A tryptophan on a loop, with phenylalanines, tyrosines and aspartates nearby, marked the binding site on the target, a cyclophilin-like fold protein from Actinomycetes. A 94-residue helical minibinder was varied against this site. All structures and binding effects described here were predicted by computation, and none was measured experimentally.

Target sequence, possibly one domain of the protein: MRHHLIPAAALLLAVTACTAETTRPSPSASSSGRTTTMNLRLTVDGHPVAATLDDSAAARDFAALLPLTLDLSDFHATERIADLPRRLSVSGSPGGAEAKAGDLAYYAPWGNLAVFYRDFPYSDGLVILGRVAESDTGRLPGAEKITIENVS

Starting binder sequence: HPLSAGEQEQLEENQATALELAEQIGEIKDELKRRKAEAEQAGDEETAEYYKELLEQLMGVMSLHPDYQLSGFAPEIREELRRLIAQFREILAQ

Computed backbone of the complex, before any changes:
Amino acid sequence: MRHHLIPAAALLLAVTACTAETTRPSPSASSSGRTTTMNLRLTVDGHPVAATLDDSAAARDFAALLPLTLDLSDFHATERIADLPRRLSVSGSPGGAEAKAGDLAYYAPWGNLAVFYRDFPYSDGLVILGRVAESDTGRLPGAEKITIENVS
Amino acid sequence: HPLSAGEQEQLEENQATALELAEQIGEIKDELKRRKAEAEQAGDEETAEYYKELLEQLMGVMSLHPDYQLSGFAPEIREELRRLIAQFREILAQ
């Protein structure tokens, strides 16, 4: 029955619609790419990991919480999550985002940090804050603790 | 199969419902965290452990269903989430 397509189309639409809607046929958004980023020093189970924060209000609000030491747990076998000491302001951020492996993100409905080691479909309420160095994403599965610090 | 206009409207309504349910779960999470912190500050380790276990139960259920963030698309998942919310709200009302 074609009605079985609604659940599959909903998942497909979430991925397809986000991709089509966010790309906007011409990628005219910020063609110059002059974003100011902030370098972070991460320590994942004692191992140094490089990361950067985007130049956004949510990322700056996250940076205001640093330094942090957080306990990680696994979620969906795609990301490591940790509670933050308070919710972030997400004013001016898109209503959601598609996650890529290496993304450092915030899930607004639950107030948690999420560090992705696999891609995940578009999620309302997900806000991308920055990235972990791609060469270091292999340290994330099974990681139990993360320390996050500003580096100037 | 491209979606009709009616199917597109239903998808948009389902996504809004899923976010609303996720936000209600977030409120429960916040309250559990608040009560855990109060118990810790009071030195009441047994109560703090109780709320820690409730937090682990809540997040464990969410983690077992990889499409819970999109769960507003399926009526049975929405019903399960509403049931979960009601159970935790009853616990928190004590």

In the starting model, that tryptophan, target Trp110, met Ala22, Ile25 and Lys29 from the binder's first helix and Met59 and Met62 from its second. Each candidate was made by mutating the reference, the best binder up to that point, and was compared with it.

Candidate 1 carried K33M/M59F. Binder Lys33, in helix 1, had formed a salt bridge with target Asp83, and Met59 had rested against target Trp110. The candidate was a far poorer predicted binder. It could not be placed reliably on the target, so the lost charge pair and crowding by the rigid phenylalanine remained only possible causes.

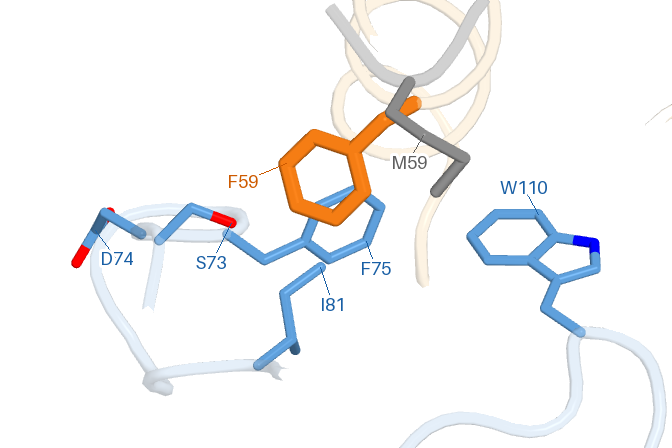
M59F overlaid on the starting pose near target Phe75, Ile81 and Trp110, with the old side chain gray, the new one orange and target residues blue. Throughout, dashed lines are the polar contacts of just the one model drawn; the discussion ignores those that don't recur across predictions.

In candidate 2, K29Q/L70K, the original lysine had paired with target Asp83 and hydrogen-bonded to the Trp110 backbone, while the helix 2 leucine had grazed target Tyr122. A poorer predicted binder resulted. It adopted a different pose, with Gln29 bonded to the backbone of target Asp119 and Lys70 against target Trp110, suggesting that Lys29 had helped set the binder's orientation.

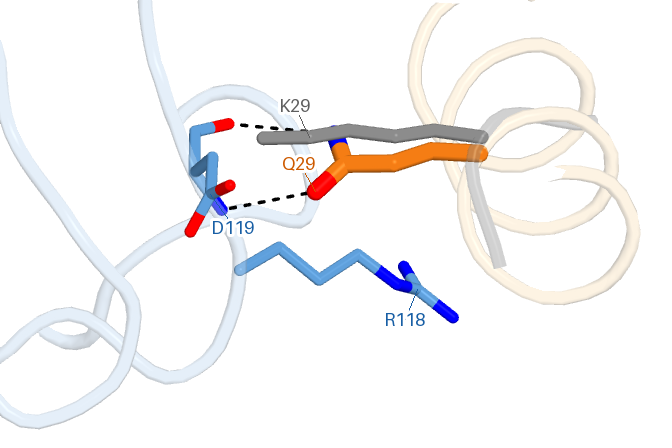
K29Q near target Arg118 and Asp119, with the old binder overlaid on the new pose.

Candidate 3, L19N/K33N, replaced helix 1 residues that had touched target Asp124 and Asp83, respectively. Predicted binding was about unchanged. Each asparagine hydrogen-bonded to the corresponding aspartate, perhaps offsetting the loss of the salt bridge and of the contact between binder Ala22 and target Pro109.

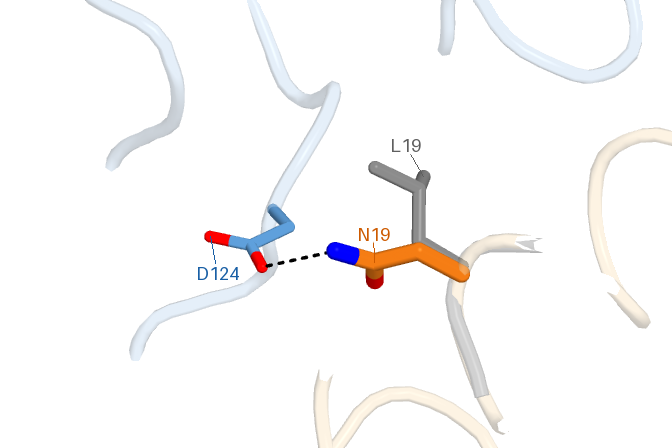
L19N beside target Asp124, with the old binder overlaid on the new pose.

Candidate 4 introduced M62Q/S63Y in helix 2, where the methionine had lain against target Phe75 and Trp110 and the serine against Phe75. It was a poorer predicted binder. Both new side chains only brushed the target in a shifted pose. Looser packing around Phe75 was the likely cause, although neither mutation was tested alone.

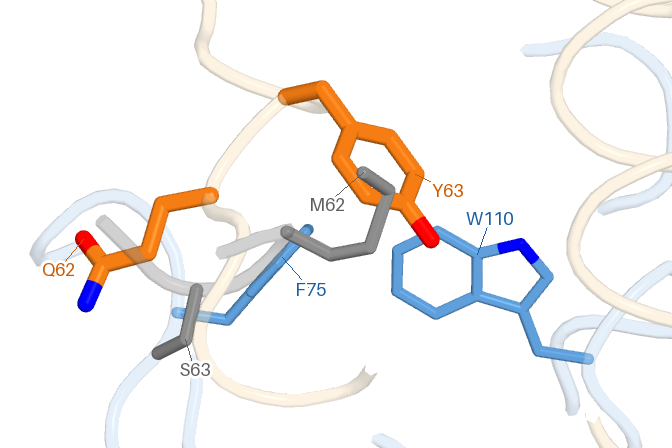
M62Q/S63Y near target Phe75 and Trp110, with the old binder overlaid on the new pose.

Candidate 5, Q8L/L11W, altered two early helix 1 positions that had no lasting contact with the target. It proved a comparable predicted binder. Leu8 made no steady contact and Trp11 only skimmed target Arg24, so the added hydrophobic surface apparently found little to cover.

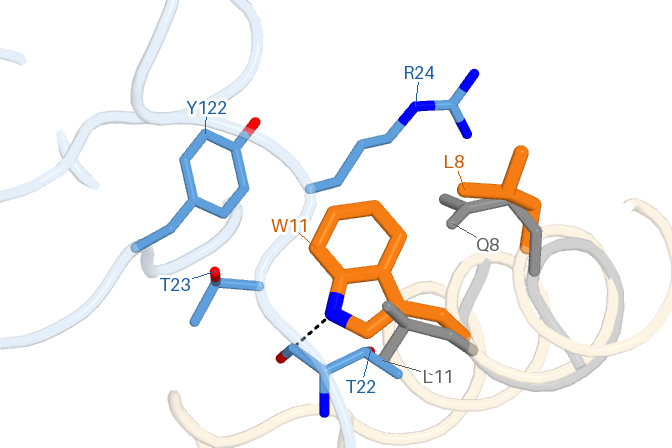
Q8L/L11W with target Thr22, Thr23, Arg24 and Tyr122, the old binder overlaid on the new pose.

Candidate 6 carried A22V. The alanine had sat against target Pro109 and made a backbone hydrogen bond to Trp110. This mutation gave a poorer predicted binder. Valine kept both interactions and added packing on Trp110, but the pose moved, bringing binder Met59 to target Phe75 and taking binder Leu19 off target Asp124. The branched side chain was probably too bulky for so close an approach.

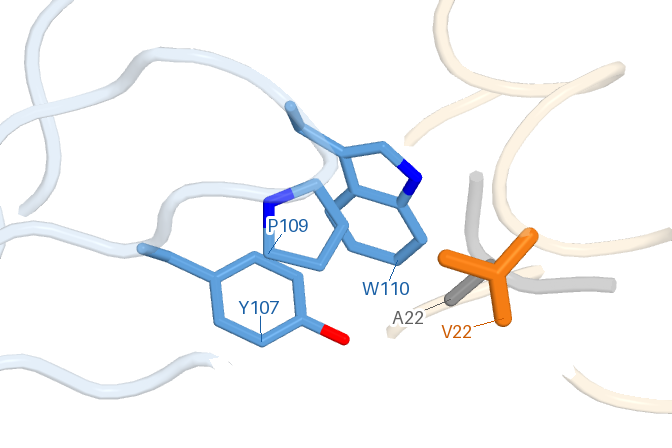
A22V among target Tyr107, Pro109 and Trp110.

In candidate 7, L19F replaced the leucine lying against target Asp124. The result was neither a better nor a poorer predicted binder. The ring retained that contact and also reached target Pro109, which suggested room for a larger residue but little reward for filling it.

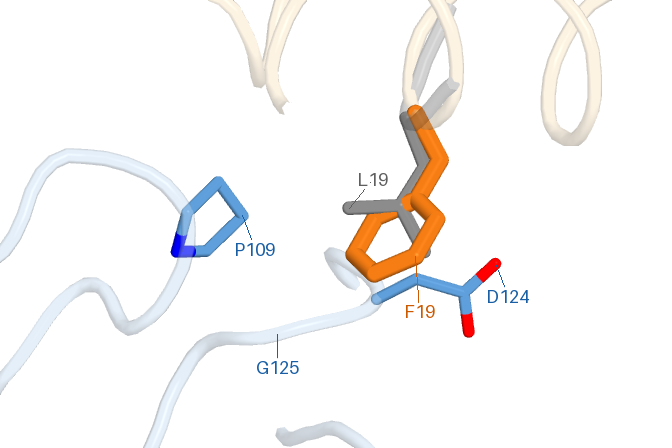
L19F near target Pro109, Asp124 and Gly125, with the old binder overlaid on the new pose.

Candidate 8, E7K/S63T, changed a helix 1 glutamate with no steady partner and the serine that adjoined target Phe75. It was a poorer predicted binder, leaving the starting design as the reference. Lys7 found no partner either, and Thr63 kept only a glancing contact with Phe75. As with tyrosine, a residue larger than serine may have fitted badly there.

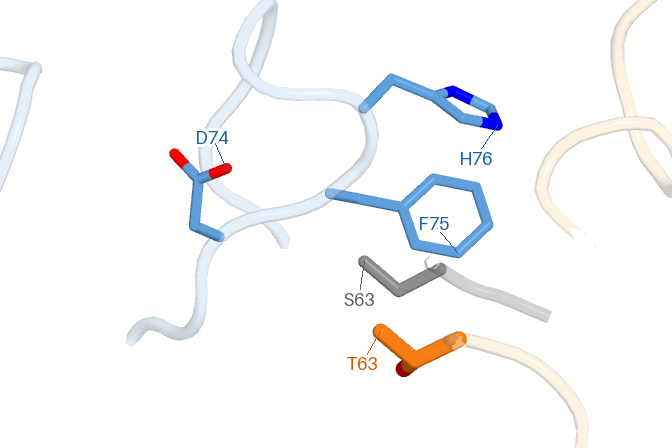
S63T beside target Asp74, Phe75 and His76.

Candidate 9 carried Q15R/M62L. The helix 1 glutamine had scarcely reached target Asp124, whereas the methionine had contacted target Phe75 and Trp110. The pair produced a better predicted binder, which became the reference. In a shifted pose, Arg15 formed a salt bridge with Asp124 and Leu62 preserved both aromatic contacts. The new charge pair, leucine's more compact shape or both could have contributed.

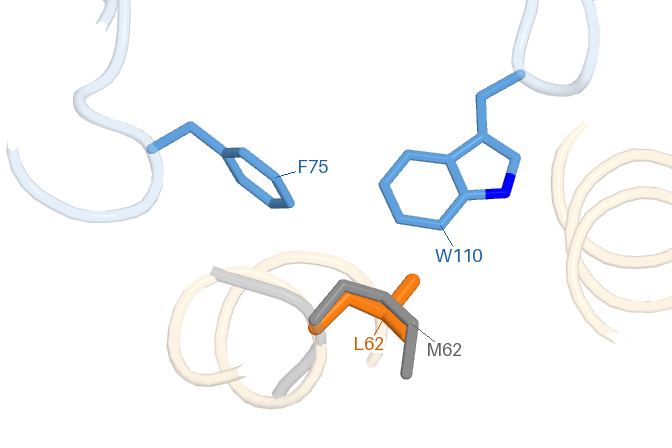
M62L with target Phe75 and Trp110, the old binder overlaid on the new pose.

Candidate 10 added D67N at a helix 2 position without a persistent target contact. Predicted binding stayed level with the new reference. The asparagine was likewise unengaged, so the charge there seemed to matter little in this design.

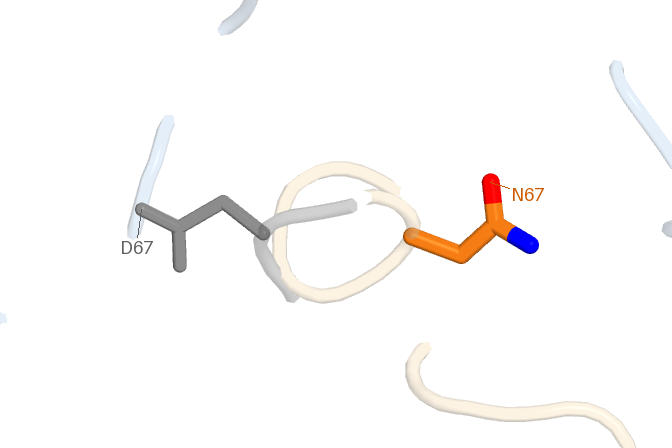
D67N, with the old binder overlaid on the new pose and no target residue near enough to draw.

In candidate 11, P66A replaced a helix 2 proline that had leaned on target His76 and Phe120. This was a far better predicted binder, and the mutation was carried forward. Ala66 kept both contacts and gained target Phe75, which binder Ser63 released. Binder Ala22 also reached target Tyr107, binder Lys33 regained its salt bridge to target Asp83, and binder Asp67 hydrogen-bonded to target His76. Proline constrains the backbone and lacks an amide hydrogen, so its removal plausibly let both helices settle more closely onto the site.

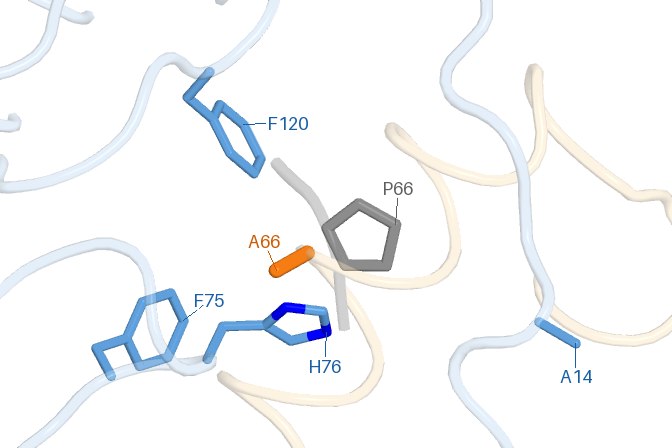
P66A among target Ala14, Phe75, His76 and Phe120.

Candidate 12 introduced A22L/L62A. The alanine had fitted against target Tyr107, Pro109 and Trp110, and the leucine against target Phe75 and Trp110. A far poorer predicted binder emerged. Leu22 lost both the packing and the backbone hydrogen bond with Trp110, while Ala62 kept its partners and binder Met59 picked up target Phe75 and Ile81. Crowding at position 22 would agree with the valine result, though the smaller residue at 62 may also have cost something.

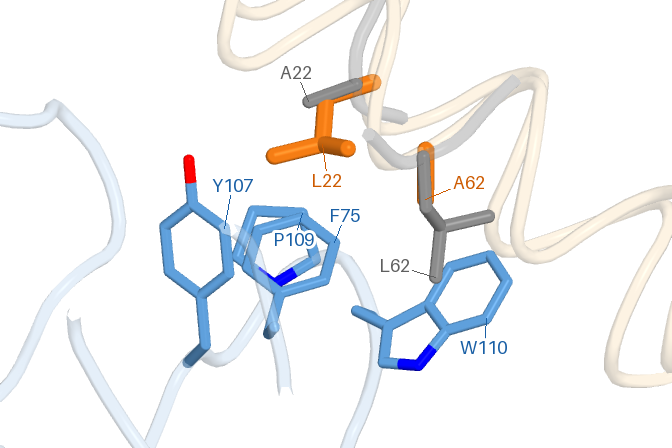
A22L/L62A with target Phe75, Tyr107, Pro109 and Trp110.

Candidate 13, I77H, changed a helix 3 residue that had no regular contact with the target. It was a far poorer predicted binder. His77 touched target Leu11 and binder Ser63 returned to target Phe75, but binder Ala22, Ala66 and Asp67 lost interactions with target Tyr107, Phe120 and His76, respectively. The isoleucine may have supported the helical bundle that held those residues in place.

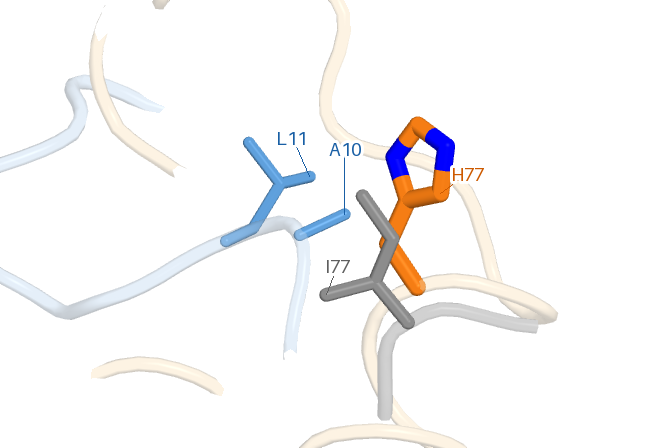
I77H near target Ala10 and Leu11.

Candidate 14 carried L19E/I91A, affecting the leucine next to target Asp124 and a helix 3 isoleucine with no stable target partner. The combination made a far poorer predicted binder. Glu19 put a negative charge beside Asp124, and the pose shifted so that binder Gln57, Gln87 and, marginally, Ala91 met target Ile6. Charge repulsion was a likely cause, possibly compounded by weaker packing within the binder.

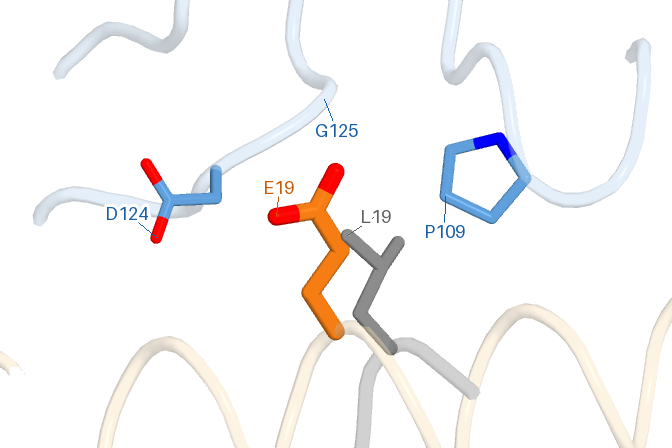
L19E near target Pro109, Asp124 and Gly125.

In candidate 15, G60D/L62Q, the helix 2 glycine had made no sustained target contact, and the leucine had lain against target Phe75 and Trp110. The candidate was a better predicted binder and became the reference. Gln62 contacted the same rings and Asp60 remained unpaired with the target, so the contacts did not explain the gain. Glutamine at 62 had accompanied a loss in candidate 4, which suggested that the other mutations present mattered.

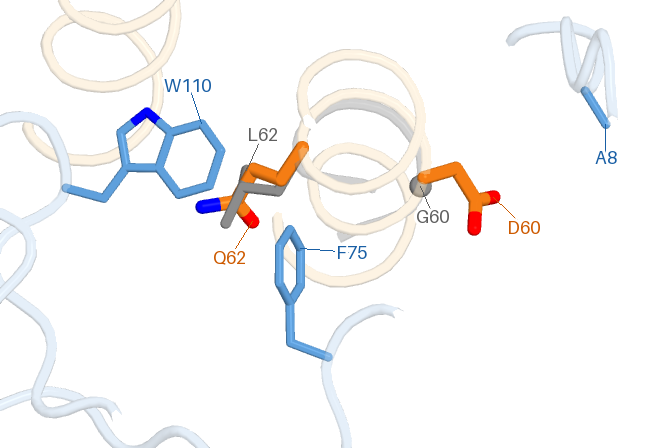
G60D/L62Q with target Ala8, Phe75 and Trp110.

Candidate 16 introduced R15H/E76A. In the reference, the arginine now lay against target Tyr122 instead of pairing with Asp124, and the helix 3 glutamate had no consistent target contact. The outcome was a similar predicted binder. His15 maintained the Tyr122 contact and Ala76 added none, implying that neither charge was essential here.

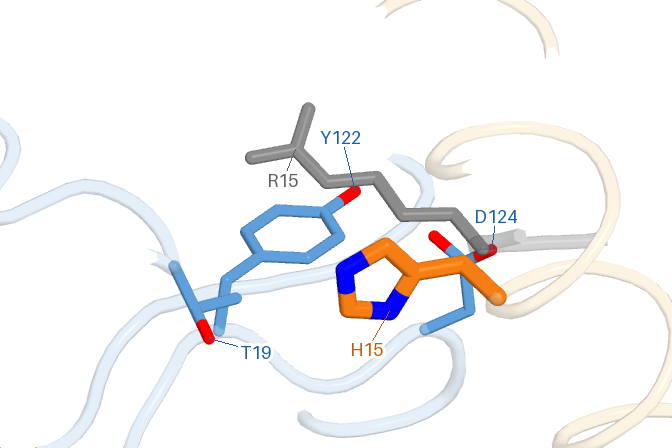
R15H near target Thr19, Tyr122 and Asp124.

The best design overall was candidate 15, which carried Q15R/G60D/M62Q/P66A relative to the start. It was a far better predicted binder than the starting design, and its interface was modelled with confidence.

Final binder sequence: HPLSAGEQEQLEENRATALELAEQIGEIKDELKRRKAEAEQAGDEETAEYYKELLEQLMDVQSLHADYQLSGFAPEIREELRRLIAQFREILAQ

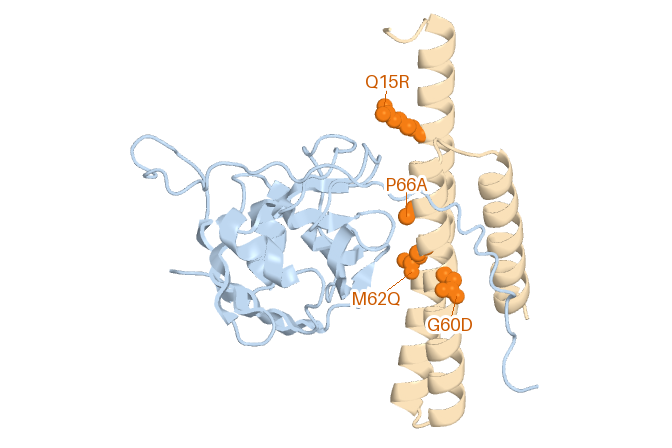
The final complex, with the target pale blue, the binder pale orange and side chains that differ from the start as orange spheres.

Taken together, the predictions favored two helices closely surrounding target Trp110. On binder helix 1, this meant a small alanine at 22, a hydrophobic Ile25, and complementary charges, with Lys29 and Lys33 facing target Asp83 and Asp30 facing target Arg87. Ile25 and Asp30 were never varied, so their roles rested on modelled contacts alone. Position 19 tolerated uncharged residues of different sizes, and position 15 accepted arginine or histidine against target Tyr122.

On binder helix 2, the clearest preference was alanine over proline at 66, against target Phe75, His76 and Phe120. The favored design also had Met59 on target Ile81, a medium-sized side chain at 62 spanning target Phe75 and Trp110, and Gln69 and Leu70 on target Phe120. The predictions disfavored extra bulk at binder position 22 and histidine in place of Ile77. Less certainly, because the mutations came in pairs, they also disfavored a negative charge at 19, larger residues at 63, phenylalanine at 59 and the loss of Lys29.